Target, an FCD domain-containing protein from Bradyrhizobium: MGRPMRRNFTLPELEQELFNLHEGAVHRMLRCDYERLFGENDAALGRLRNFAKSHDCVANFAEDAILFRRRLQADRTATPTG

Starting antibody Fv, numbered sequentially along each chain: VH: QVQLQESGPGLVKPSETLSLTCTVSGFSVTFPSVHWVRQAPGKGLEWLGVISSRGSAYYNTPFTSRLTISVDTSKNQFSLKLSSVTAADTAVYYCARNTFDDLTHWGQGTLVTVSS VL: EIVLTQSPDFQSVTPKEKVTITCRASQSVLADVHWYQQKPDQSPKLLIKHASELVSGIPSRFSGSGSGTDFTLTINSLEAEDAATYYCQQNWRYPLTFGQGTKLEIK

Backbone model:
């Protein structure tokens, strides 16, 4: 049919999408999903930033979406192994 | 729901490597970020580092040369190794998982004493 | 690194009094400050998340406020079981940092 087959994303489903991103790839989240999952205040920005960090992503706002980008290998801080 | 349990030897000799395991239950195929925090007796909380869901680790600056955090997803286990320990590394060691990026789930902690 | 400075370090208080603990960040963290209670020989317990959001199951006498660099934890009517050490923590940037702690004792 012509209507979107969009499911209401749950937080675990978003986690799965981010886990599956290739290096440098982008996942787009609709602003309405952002507002539902994270909220609409400064606390929501903190949740978004921390969630993205936890999934090795960077989150940026676009006009009608939040863009999660899988961090590039070169952007990571290498840590010595003991 | 989510439970974390630290384990490892309680006594470690100076100059040796401290090794701890955090076993996490109650999460799905996507693994949460797990943090390690320690607390020296009578002192405050000190963040050591984090490992992300895909195995990328960040370490607090003083530990970058001595600390390794790793994950074995098949066992739901997170490991901490701290090399070249001294008495200053005596502390209760916690693993913690954020729920929506707050450290809401903490293990009970395990005391590690560094002594000859 | 974002340094969190708590005040006071220690306070001895009478039950039923209002207690205020402050936390100042060395740079803005918006609302990404979280408050923990730790009793002797226990793991830290989250009380307030994102400056002002009370965690489910935490008594309503606890509240938090602030944004940017200045944050406050308030206990509106102190109870004997509130004797503990309280920590603020920022989650805005790695490394995550904690305040030095505020120990509350009951008179």
């Amino acid at each position: 049919m012509g209507r979107p087959m969009r499911r209401n994303f749950t937080l675990p489903e978003l986690e799965q999408e981010l886990f599956n991103l290739h290096e440098g790839a982008v996942h787009r989240m609709l602003r309405c999903d952002y507002e539902r999952l994270f909220g609409e205040n400064d606390a929501a920005l903190g949740r978004l930033r921390n969630f993205a960090k936890s999934h090795d992503c960077v989150a940026n706002f676009a006009e009608d979406a939040i863009l999660f980008r899988r961090r590039l290998q070169a952007d990571r801080t290498a840590t010595p192994t003991g | 729901q989510v439970q974390l349990q630290e384990s490892g030897p309680g006594l470690v000799k100076p100059s040796e490597t401290l090794s701890l395991t955090c076993t996490v239950s109650g999460f799905s195929v996507t693994f949460p970020s797990v943090h390690w925090v320690r607390q020296a007796p009578g002192k405050g909380l000190e963040w050591l580092g984090v490992i992300s869901s895909r195995g990328s680790a960040y370490y607090n600056t003083p530990f970058t040369s001595r600390l390794t955090i790793s994950v074995d997803t098949s066992k739901n286990q997170f490991s901490l190794k701290l090399s070249s320990v001294t008495a200053a590394d005596t502390a209760v060691y916690y693993c913690a998982r954020n729920t929506f990026d707050d450290l809401t789930h903490w293990g009970q902690g395990t005391l590690v004493t560094v002594s000859s | 690194e974002i340094v969190l400075t708590q005040s006071p370090d220690f306070q001895s208080v009478t039950p039923k009094e209002k207690v205020t603990i402050t936390c100042r960040a060395s740079q803005s963290v918006l609302a990404d400050v979280h408050w923990y209670q730790q009793k002797p020989d226990q793991s830290p317990k989250l009380l307030i998340k994102h400056a002002s959001e009370l965690v489910s199951g935490i008594p309503s006498r606890f509240s938090g406020s602030g944004s940017g660099t200045d944050f406050t934890l308030t206990i509106n009517s102190l109870e004997a079981e509130d004797a503990a050490t309280y920590y603020c923590q920022q989650n805005w940037r790695y490394p995550l940092t904690f305040g030095q702690g505020t120990k509350l004792e009951i008179k």

All structures and binding changes here come from a model's assessment of each predicted interface, not from measurement.

## Mutant 1

The heavy chain takes three swaps: Thr30Ser, Arg54Leu and Tyr59Gly. Thr30 rests against target Glu15 and Gln16, Arg54 hydrogen-bonds to the target backbone at Phe19 and Leu21, and Tyr59 has no consistent partner.

This mutant is a poorer predicted binder than the starting design, which remains the baseline. The model cannot place it reliably. Leucine's side chain cannot make arginine's hydrogen bonds, a plausible cost, although no swap is tested alone.

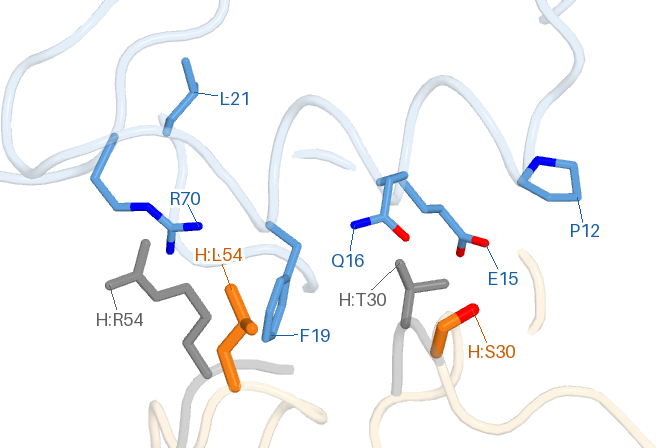
Heavy-chain Arg54Leu and Thr30Ser, overlaid on the earlier pose near target Glu15, Gln16, Phe19 and Arg70, with old side chains gray, new ones orange and target residues blue. Dashes in these pictures mark polar contacts in a single prediction; some don't hold up in repeat predictions, and the text doesn't count them.

## Mutant 2

Heavy-chain Ser52Arg accompanies light-chain His50Phe and Arg93Leu. The serine grazes target Ser54 and Asp56, the histidine lies against target Ala43, Gly46 and Arg47, and the arginine sits near the like-charged target Arg49.

By the model, the combination is far less likely to bind. No dependable pose emerges. A bulky arginine at heavy-chain 52, or the loss of histidine's polarity, may outweigh any relief of charge repulsion.

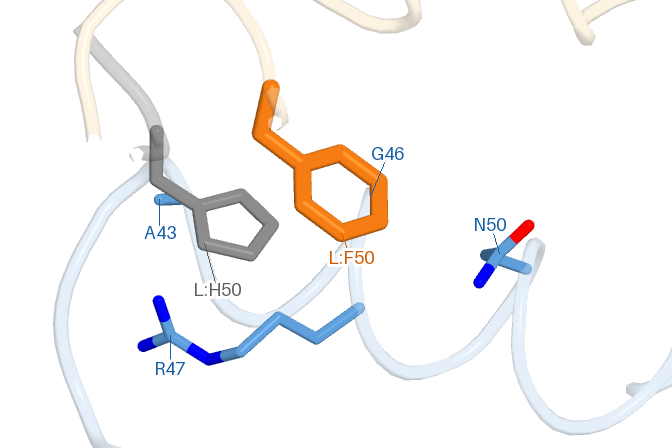
Light-chain His50Phe beside target Ala43, Gly46, Arg47 and Asn50.

## Mutant 3

The swaps are heavy-chain Phe100Tyr and Asp101Gly, plus light-chain Tyr94Phe. In CDR-H3, Phe100 nestles among target Leu11, Phe38, Arg47 and Phe51, while Asp101 skims target Arg47 and Asn50. Light-chain Tyr94 leans on target Lys53.

The mutant underperforms badly in silico, and its placement is uncertain. Adding a hydroxyl to the largely hydrophobic site around heavy-chain 100 could be costly, but the three effects cannot be separated.

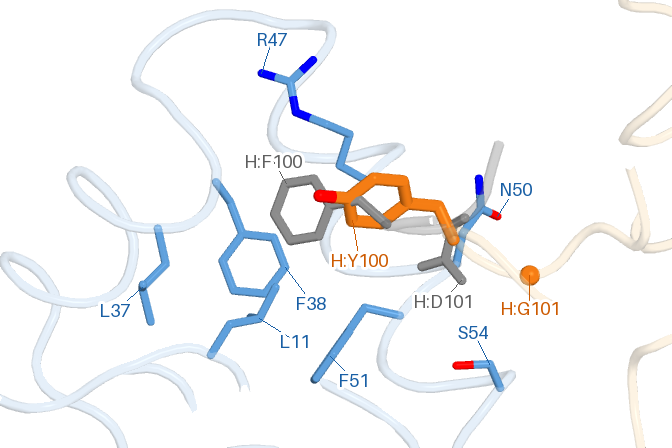
Heavy-chain Phe100Tyr and Asp101Gly with target Leu11, Phe38, Arg47, Asn50 and Phe51.

## Mutant 4

Heavy-chain Ser56Asn changes a CDR-H2 residue that hydrogen-bonds to target Asp56 and Arg76.

The swap is predicted to boost binding and enters the baseline. Asparagine gives up the bond to target Arg76 but keeps the one to Asp56 and also packs against that aspartate. Heavy-chain Ser52 gains its own hydrogen bond to the same residue. The longer amide side chain probably supports a snugger polar network around the carboxylate.

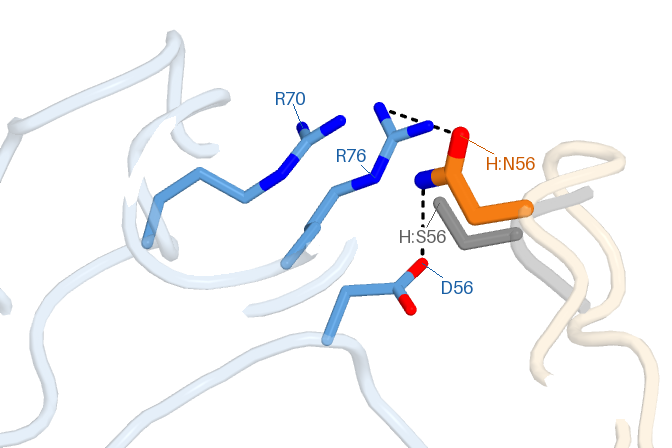
Heavy-chain Ser56Asn near target Asp56, Arg70 and Arg76.

## Mutant 5

Heavy-chain Tyr58Asp joins light-chain Arg93Asp and Tyr94Phe. The old residues respectively touch target Arg71, sit close to target Arg49 and rest on target Lys53.

Predicted binding is essentially unchanged, so the baseline stays. Heavy-chain Asp58 forms salt bridges with target Arg71 and Arg76, light-chain Asp93 pairs with target Arg49, and light-chain Phe94 keeps the lysine contact. However, Asp58 also approaches the negative target Asp56, which loses its bond to heavy-chain Ser52 and its packing with heavy-chain Asn56. These gains and losses may cancel.

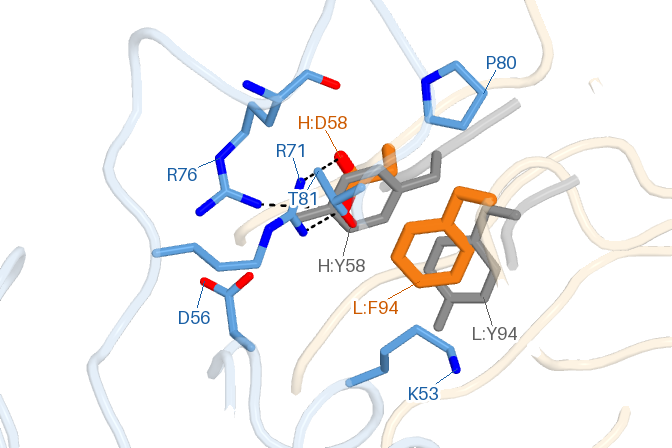
Heavy-chain Tyr58Asp and light-chain Tyr94Phe with target Lys53, Asp56, Arg71 and Arg76.

## Mutant 6

Heavy-chain Tyr58Asp and Asp101Gly are combined with light-chain Arg93Asp. In the baseline, the tyrosine contacts target Arg71, the aspartate's backbone hydrogen-bonds to target Asn50, and the arginine lies near target Arg49.

This is a far better predicted binder, and all three swaps carry forward. Heavy-chain Asp58 and light-chain Asp93 form salt bridges with target Arg71 and Arg49, respectively, this time leaving the network around target Asp56 intact. Heavy-chain Gly101 only brushes target Asn50, and light-chain Trp92 adds a backbone hydrogen bond to target Lys53.

Glycine may let the loops settle so that the complementary charges pay off. Because this design also differs from mutant 5 in retaining light-chain Tyr94, glycine cannot take sole credit.

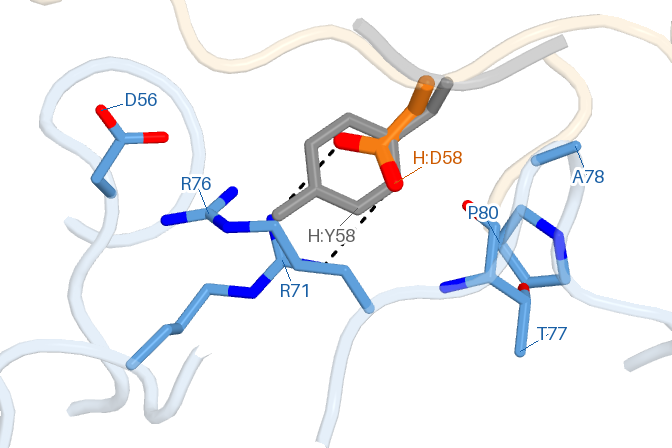
Heavy-chain Tyr58Asp among target Asp56, Arg71, Arg76 and Pro80.

## Mutant 7

Heavy-chain Asp58Phe puts an aromatic ring in place of the carboxylate paired with target Arg71.

The swap is predicted to diminish binding sharply, and the model finds no convincing arrangement. Losing the salt bridge probably contributes. That may not be the whole explanation, since earlier baselines accommodate a similar ring, tyrosine, here.

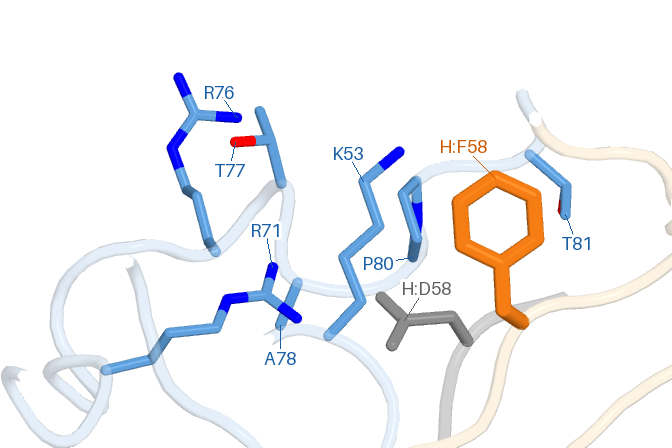
Heavy-chain Asp58Phe near target Lys53, Arg71, Arg76 and Pro80.

## Mutant 8

The heavy chain receives Ser53Thr, Arg54Lys and Asn98Tyr. Ser53 and Asn98 make marginal contact with target Phe19 and Ser54, respectively. Arg54 bonds to the backbone of target Phe19 and lies against that residue and target Arg70.

The mutant underperforms the baseline in silico. Threonine and lysine reproduce the old contacts, and tyrosine packs against target Asn50 and Ser54. Heavy-chain Ser33 and Gly101 gain hydrogen bonds, while some packing at target Asp42, Ala43 and Asp56 disappears. These mixed changes do not clearly explain the decline.

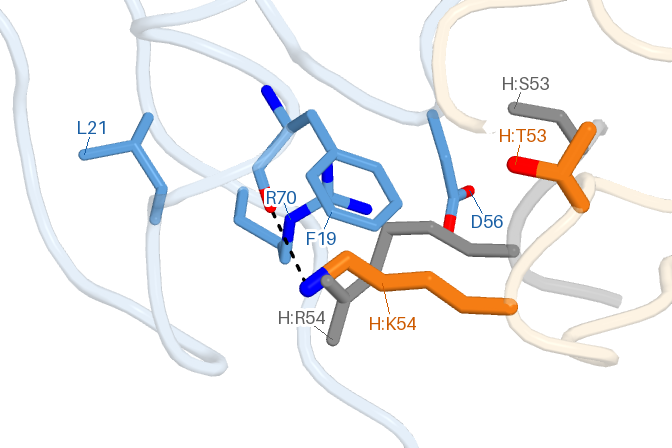
Heavy-chain Arg54Lys and Ser53Thr beside target Phe19, Leu21, Asp56 and Arg70.

## Mutant 9

Heavy-chain Ser53Asp comes with light-chain Glu53Asp and Trp92Tyr. The serine grazes target Phe19, and the glutamate forms a salt bridge with target Arg47. The tryptophan covers target Gly46 and Arg49 while its backbone bonds to Arg49 and Lys53.

Binding is much less likely, by the model. With no trustworthy pose, any reason is tentative: a shorter acid may fail to reach target Arg47, and a smaller ring may cover less of the helix.

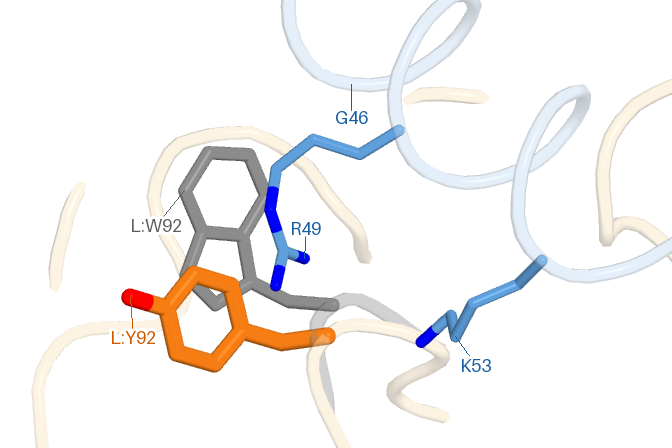
Light-chain Trp92Tyr with target Gly46, Arg49 and Lys53.

## Mutant 10

The light chain takes Ala31Ser, Asp32Val and Glu53Gln. Ala31 sits against target Asp42 and Ala43, Asp32 hydrogen-bonds to target Asn50, and Glu53 pairs with target Arg47.

The result is a far poorer predicted binder. Serine and glutamine make only glancing contacts, and valine rests on target Gly46 without the bond to Asn50. Removing both acids likely deprives this helix of useful polar partners, though each swap's share is unknown.

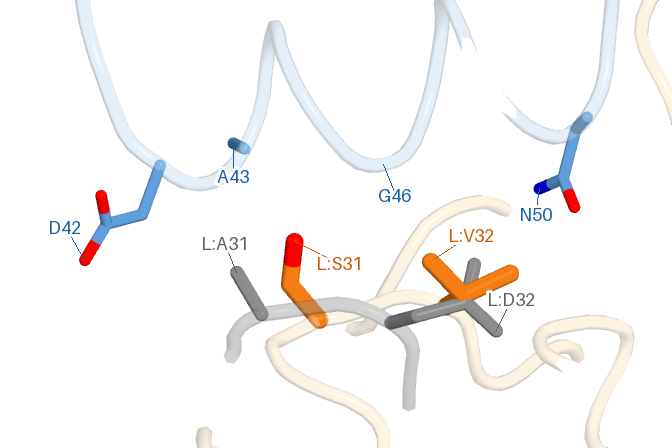
Light-chain Ala31Ser and Asp32Val near target Asp42, Ala43, Gly46 and Asn50.

## Mutant 11

The heavy-chain swaps are Arg54Asn, Asn56Trp and Phe100Trp. Arg54 engages target Phe19 and Arg70, Asn56 meets target Asp56 and Arg76, and Phe100 fits against target Phe38, Arg47 and Phe51.

Together they are predicted to diminish binding greatly. Both tryptophans find packing partners, with Trp100 also reaching target Leu11. However, heavy-chain positions 54 and 56 lose their hydrogen bonds to target Phe19 and Asp56. Extra aromatic surface apparently does not replace those specific interactions.

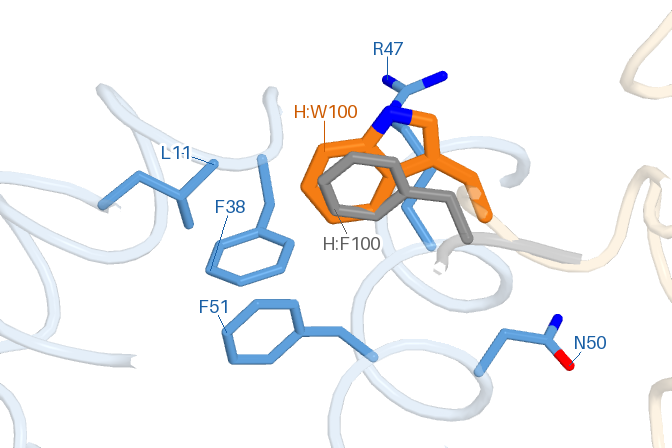
Heavy-chain Phe100Trp among target Leu11, Phe38, Arg47, Asn50 and Phe51.

## Mutant 12

Light-chain Ala31Ile enlarges the CDR-L1 side chain that touches target Asp42 and Ala43.

In silico, it underperforms by a wide margin. Isoleucine keeps both contacts, but light-chain Leu30, His50 and Trp92 lose their packing against target Asp42, Ala43 and Gly46, respectively. The branched side chain may prop its neighbours away from the helix.

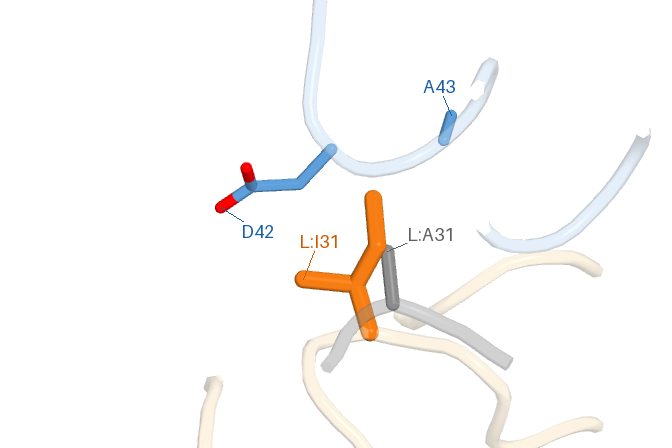
Light-chain Ala31Ile beside target Asp42 and Ala43.

## Mutant 13

Heavy-chain Ser33Met and Phe100Tyr accompany light-chain Tyr94Phe. The serine contacts target Ser54, the phenylalanine meets target Phe38, Arg47 and Phe51, and the tyrosine lies along target Lys53.

The model rates this mutant less likely to bind. Heavy-chain Tyr100 keeps target Phe51 but trades Phe38 and Arg47 for Leu11 and Glu15. Heavy-chain Met33 reaches target Asp56, which loses its contacts with heavy-chain Asn56, and light-chain Phe94 adds target Arg71. Either the shifted ring or the disturbed polar network could be responsible.

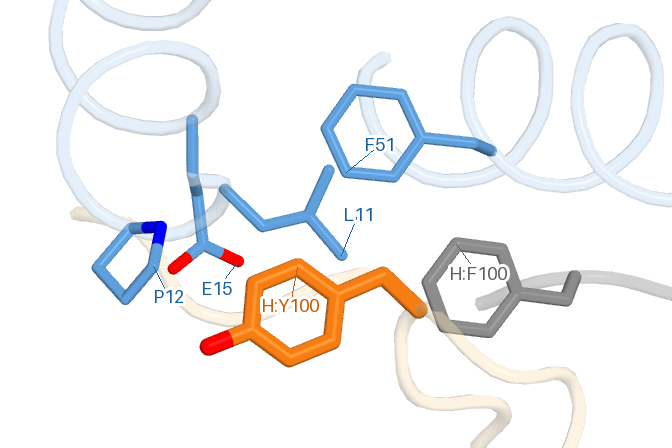
Heavy-chain Phe100Tyr near target Leu11, Pro12, Glu15 and Phe51, with the old binder overlaid on the new pose.

## Mutant 14

Pro32Tyr, Ala57Pro and Phe100Leu all alter the heavy chain. Pro32 skims target Glu15, Ala57 has no stable contact, and Phe100 occupies the site formed by target Phe38, Arg47 and Phe51.

These swaps yield a poorer predicted binder. Tyr32 finds no steady partner, and Pro57 just reaches target Thr79. Leu100 gains a backbone bond to target Asn50 but loses target Phe38. Leucine may underfill the site, although removing one proline and adding another could also reshape the loops.

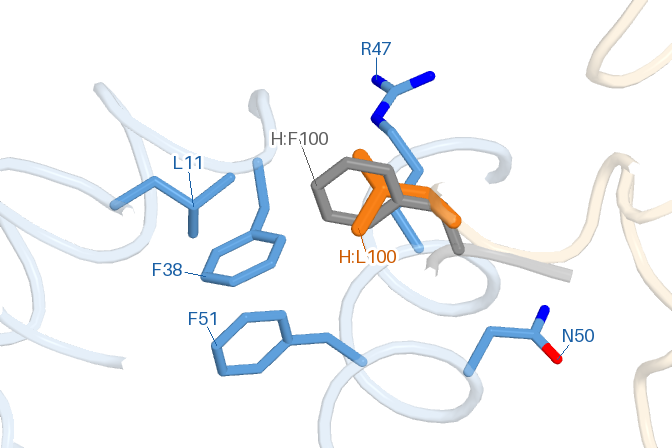
Heavy-chain Phe100Leu with target Leu11, Phe38, Arg47, Asn50 and Phe51.

## Mutant 15

Heavy-chain Gly101Ser adds a small polar side chain where CDR-H3 lightly touches target Asn50.

The mutant is far less likely to bind, by the model. Serine packs against target Arg47 and Asn50 and bonds to the latter through its backbone, while light-chain Asn91 loses its hydrogen bond to that asparagine. Glycine's small size or backbone freedom may matter more than the added contacts.

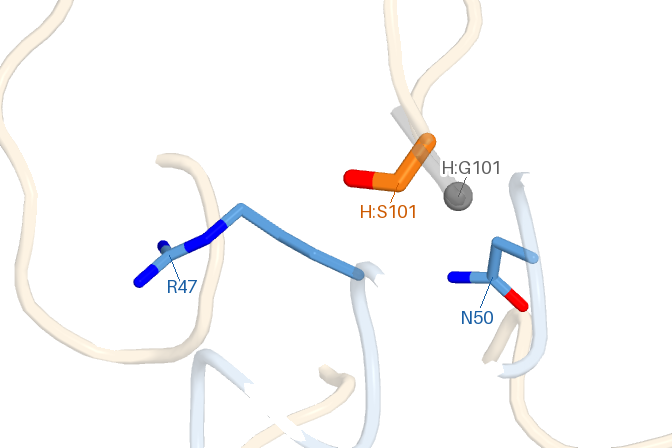
Heavy-chain Gly101Ser beside target Arg47 and Asn50.

## Mutant 16

Heavy-chain Pro32Asn replaces a CDR-H1 residue in faint contact with target Glu15.

The swap is predicted to diminish binding. Asparagine has no lasting target contact, while light-chain Trp92 leaves target Gly46 and light-chain Asn91 gains packing against target Asn50. Proline may help by holding the loop's shape, which would also fit mutant 14.

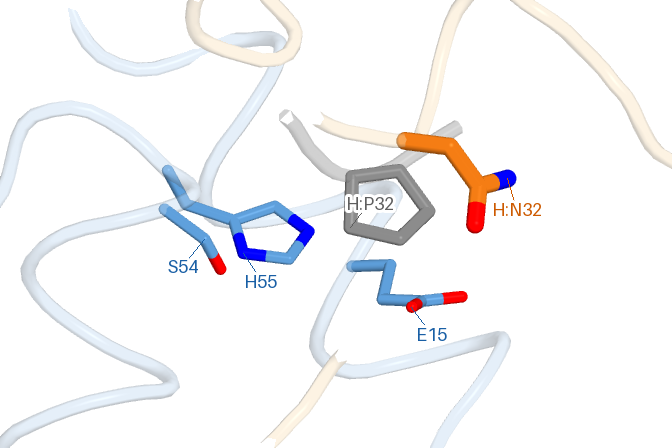
Heavy-chain Pro32Asn with target Glu15, Ser54 and His55.

## Mutant 17

Heavy-chain Gly101Glu introduces a long acidic side chain at the position bordering target Asn50.

This design strongly underperforms in silico. Glutamate makes no consistent contact, even with target Arg47, and light-chain packing shifts, with Ala31 losing target Ala43 and Trp92 trading target Gly46 for Leu45. Together with the serine result, this suggests that the loop fits best without a side chain here.

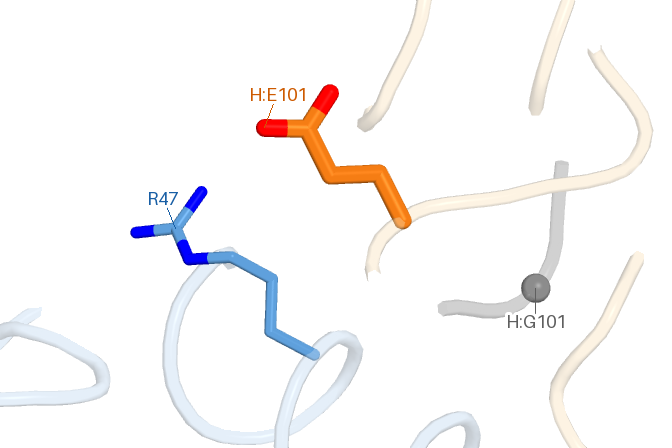
Heavy-chain Gly101Glu and target Arg47, with the old binder overlaid on the new pose.

## Mutant 18

Heavy-chain Ser52Asp changes a CDR-H2 residue that hydrogen-bonds to target Asp56.

A much poorer predicted binder results. The new aspartate forms a salt bridge with target Arg70 but sits close to the negative Asp56. Light-chain Asn91 also loses its bond to target Asn50. Replacing a hydrogen bond with charge repulsion likely costs more than the salt bridge returns.

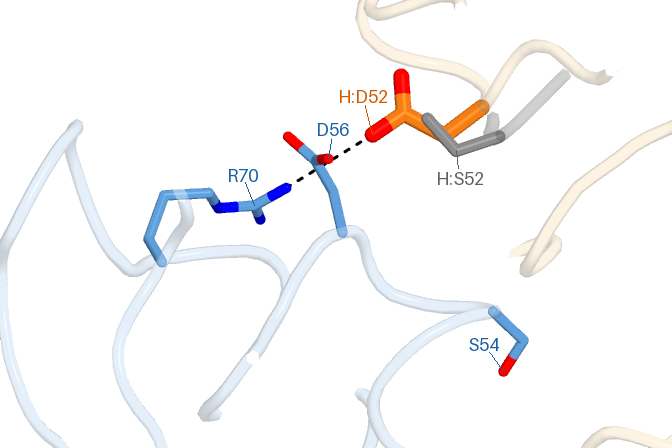
Heavy-chain Ser52Asp near target Ser54, Asp56 and Arg70.

## What the predictions favor

The best design is mutant 6, a far better predicted binder than the start. It carries heavy-chain Ser56Asn, Tyr58Asp and Asp101Gly, and light-chain Arg93Asp.

Final sequence: VH: QVQLQESGPGLVKPSETLSLTCTVSGFSVTFPSVHWVRQAPGKGLEWLGVISSRGNADYNTPFTSRLTISVDTSKNQFSLKLSSVTAADTAVYYCARNTFGDLTHWGQGTLVTVSS VL: EIVLTQSPDFQSVTPKEKVTITCRASQSVLADVHWYQQKPDQSPKLLIKHASELVSGIPSRFSGSGSGTDFTLTINSLEAEDAATYYCQQNWDYPLTFGQGTKLEIK

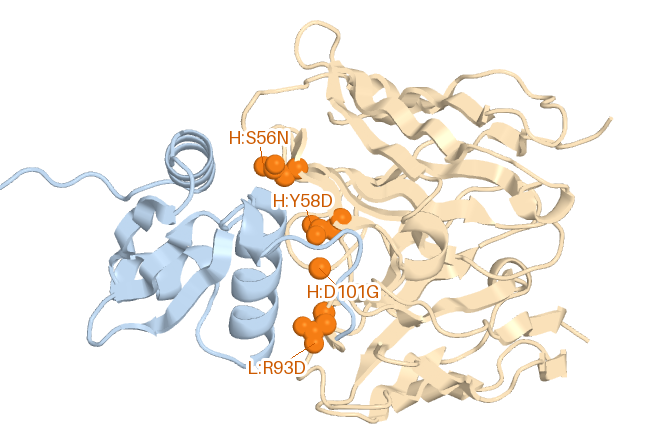
The final complex, with the target pale blue, the binder pale orange and side chains that differ from the start as orange spheres.

The predictions favor acids facing the target's arginines: heavy-chain Asp58 at Arg71, light-chain Asp93 at Arg49 and light-chain Glu53 at Arg47. Target Asp56 is best served by compact, neutral hydrogen-bonding partners, heavy-chain Ser52 and Asn56. Small residues are preferred beside the helix running from target Asp42 to Asn50, namely glycine at heavy-chain 101 and alanine at light-chain 31. Proline is favored at heavy-chain 32, possibly for loop shape.

Other preferences are less certain because they rest on combined swaps. These are heavy-chain Phe100 against target Phe38 and Phe51, heavy-chain Arg54 reaching the backbone of target Phe19, light-chain Asp32 bonding to target Asn50, and light-chain Trp92 covering target Gly46 and Arg49.

The model disfavors an acid at heavy-chain 52, added bulk at heavy-chain 101 or light-chain 31, and giving up established hydrogen bonds or salt bridges for more packing. A new contact is no assurance of better predicted binding, especially when neighbouring residues lose theirs.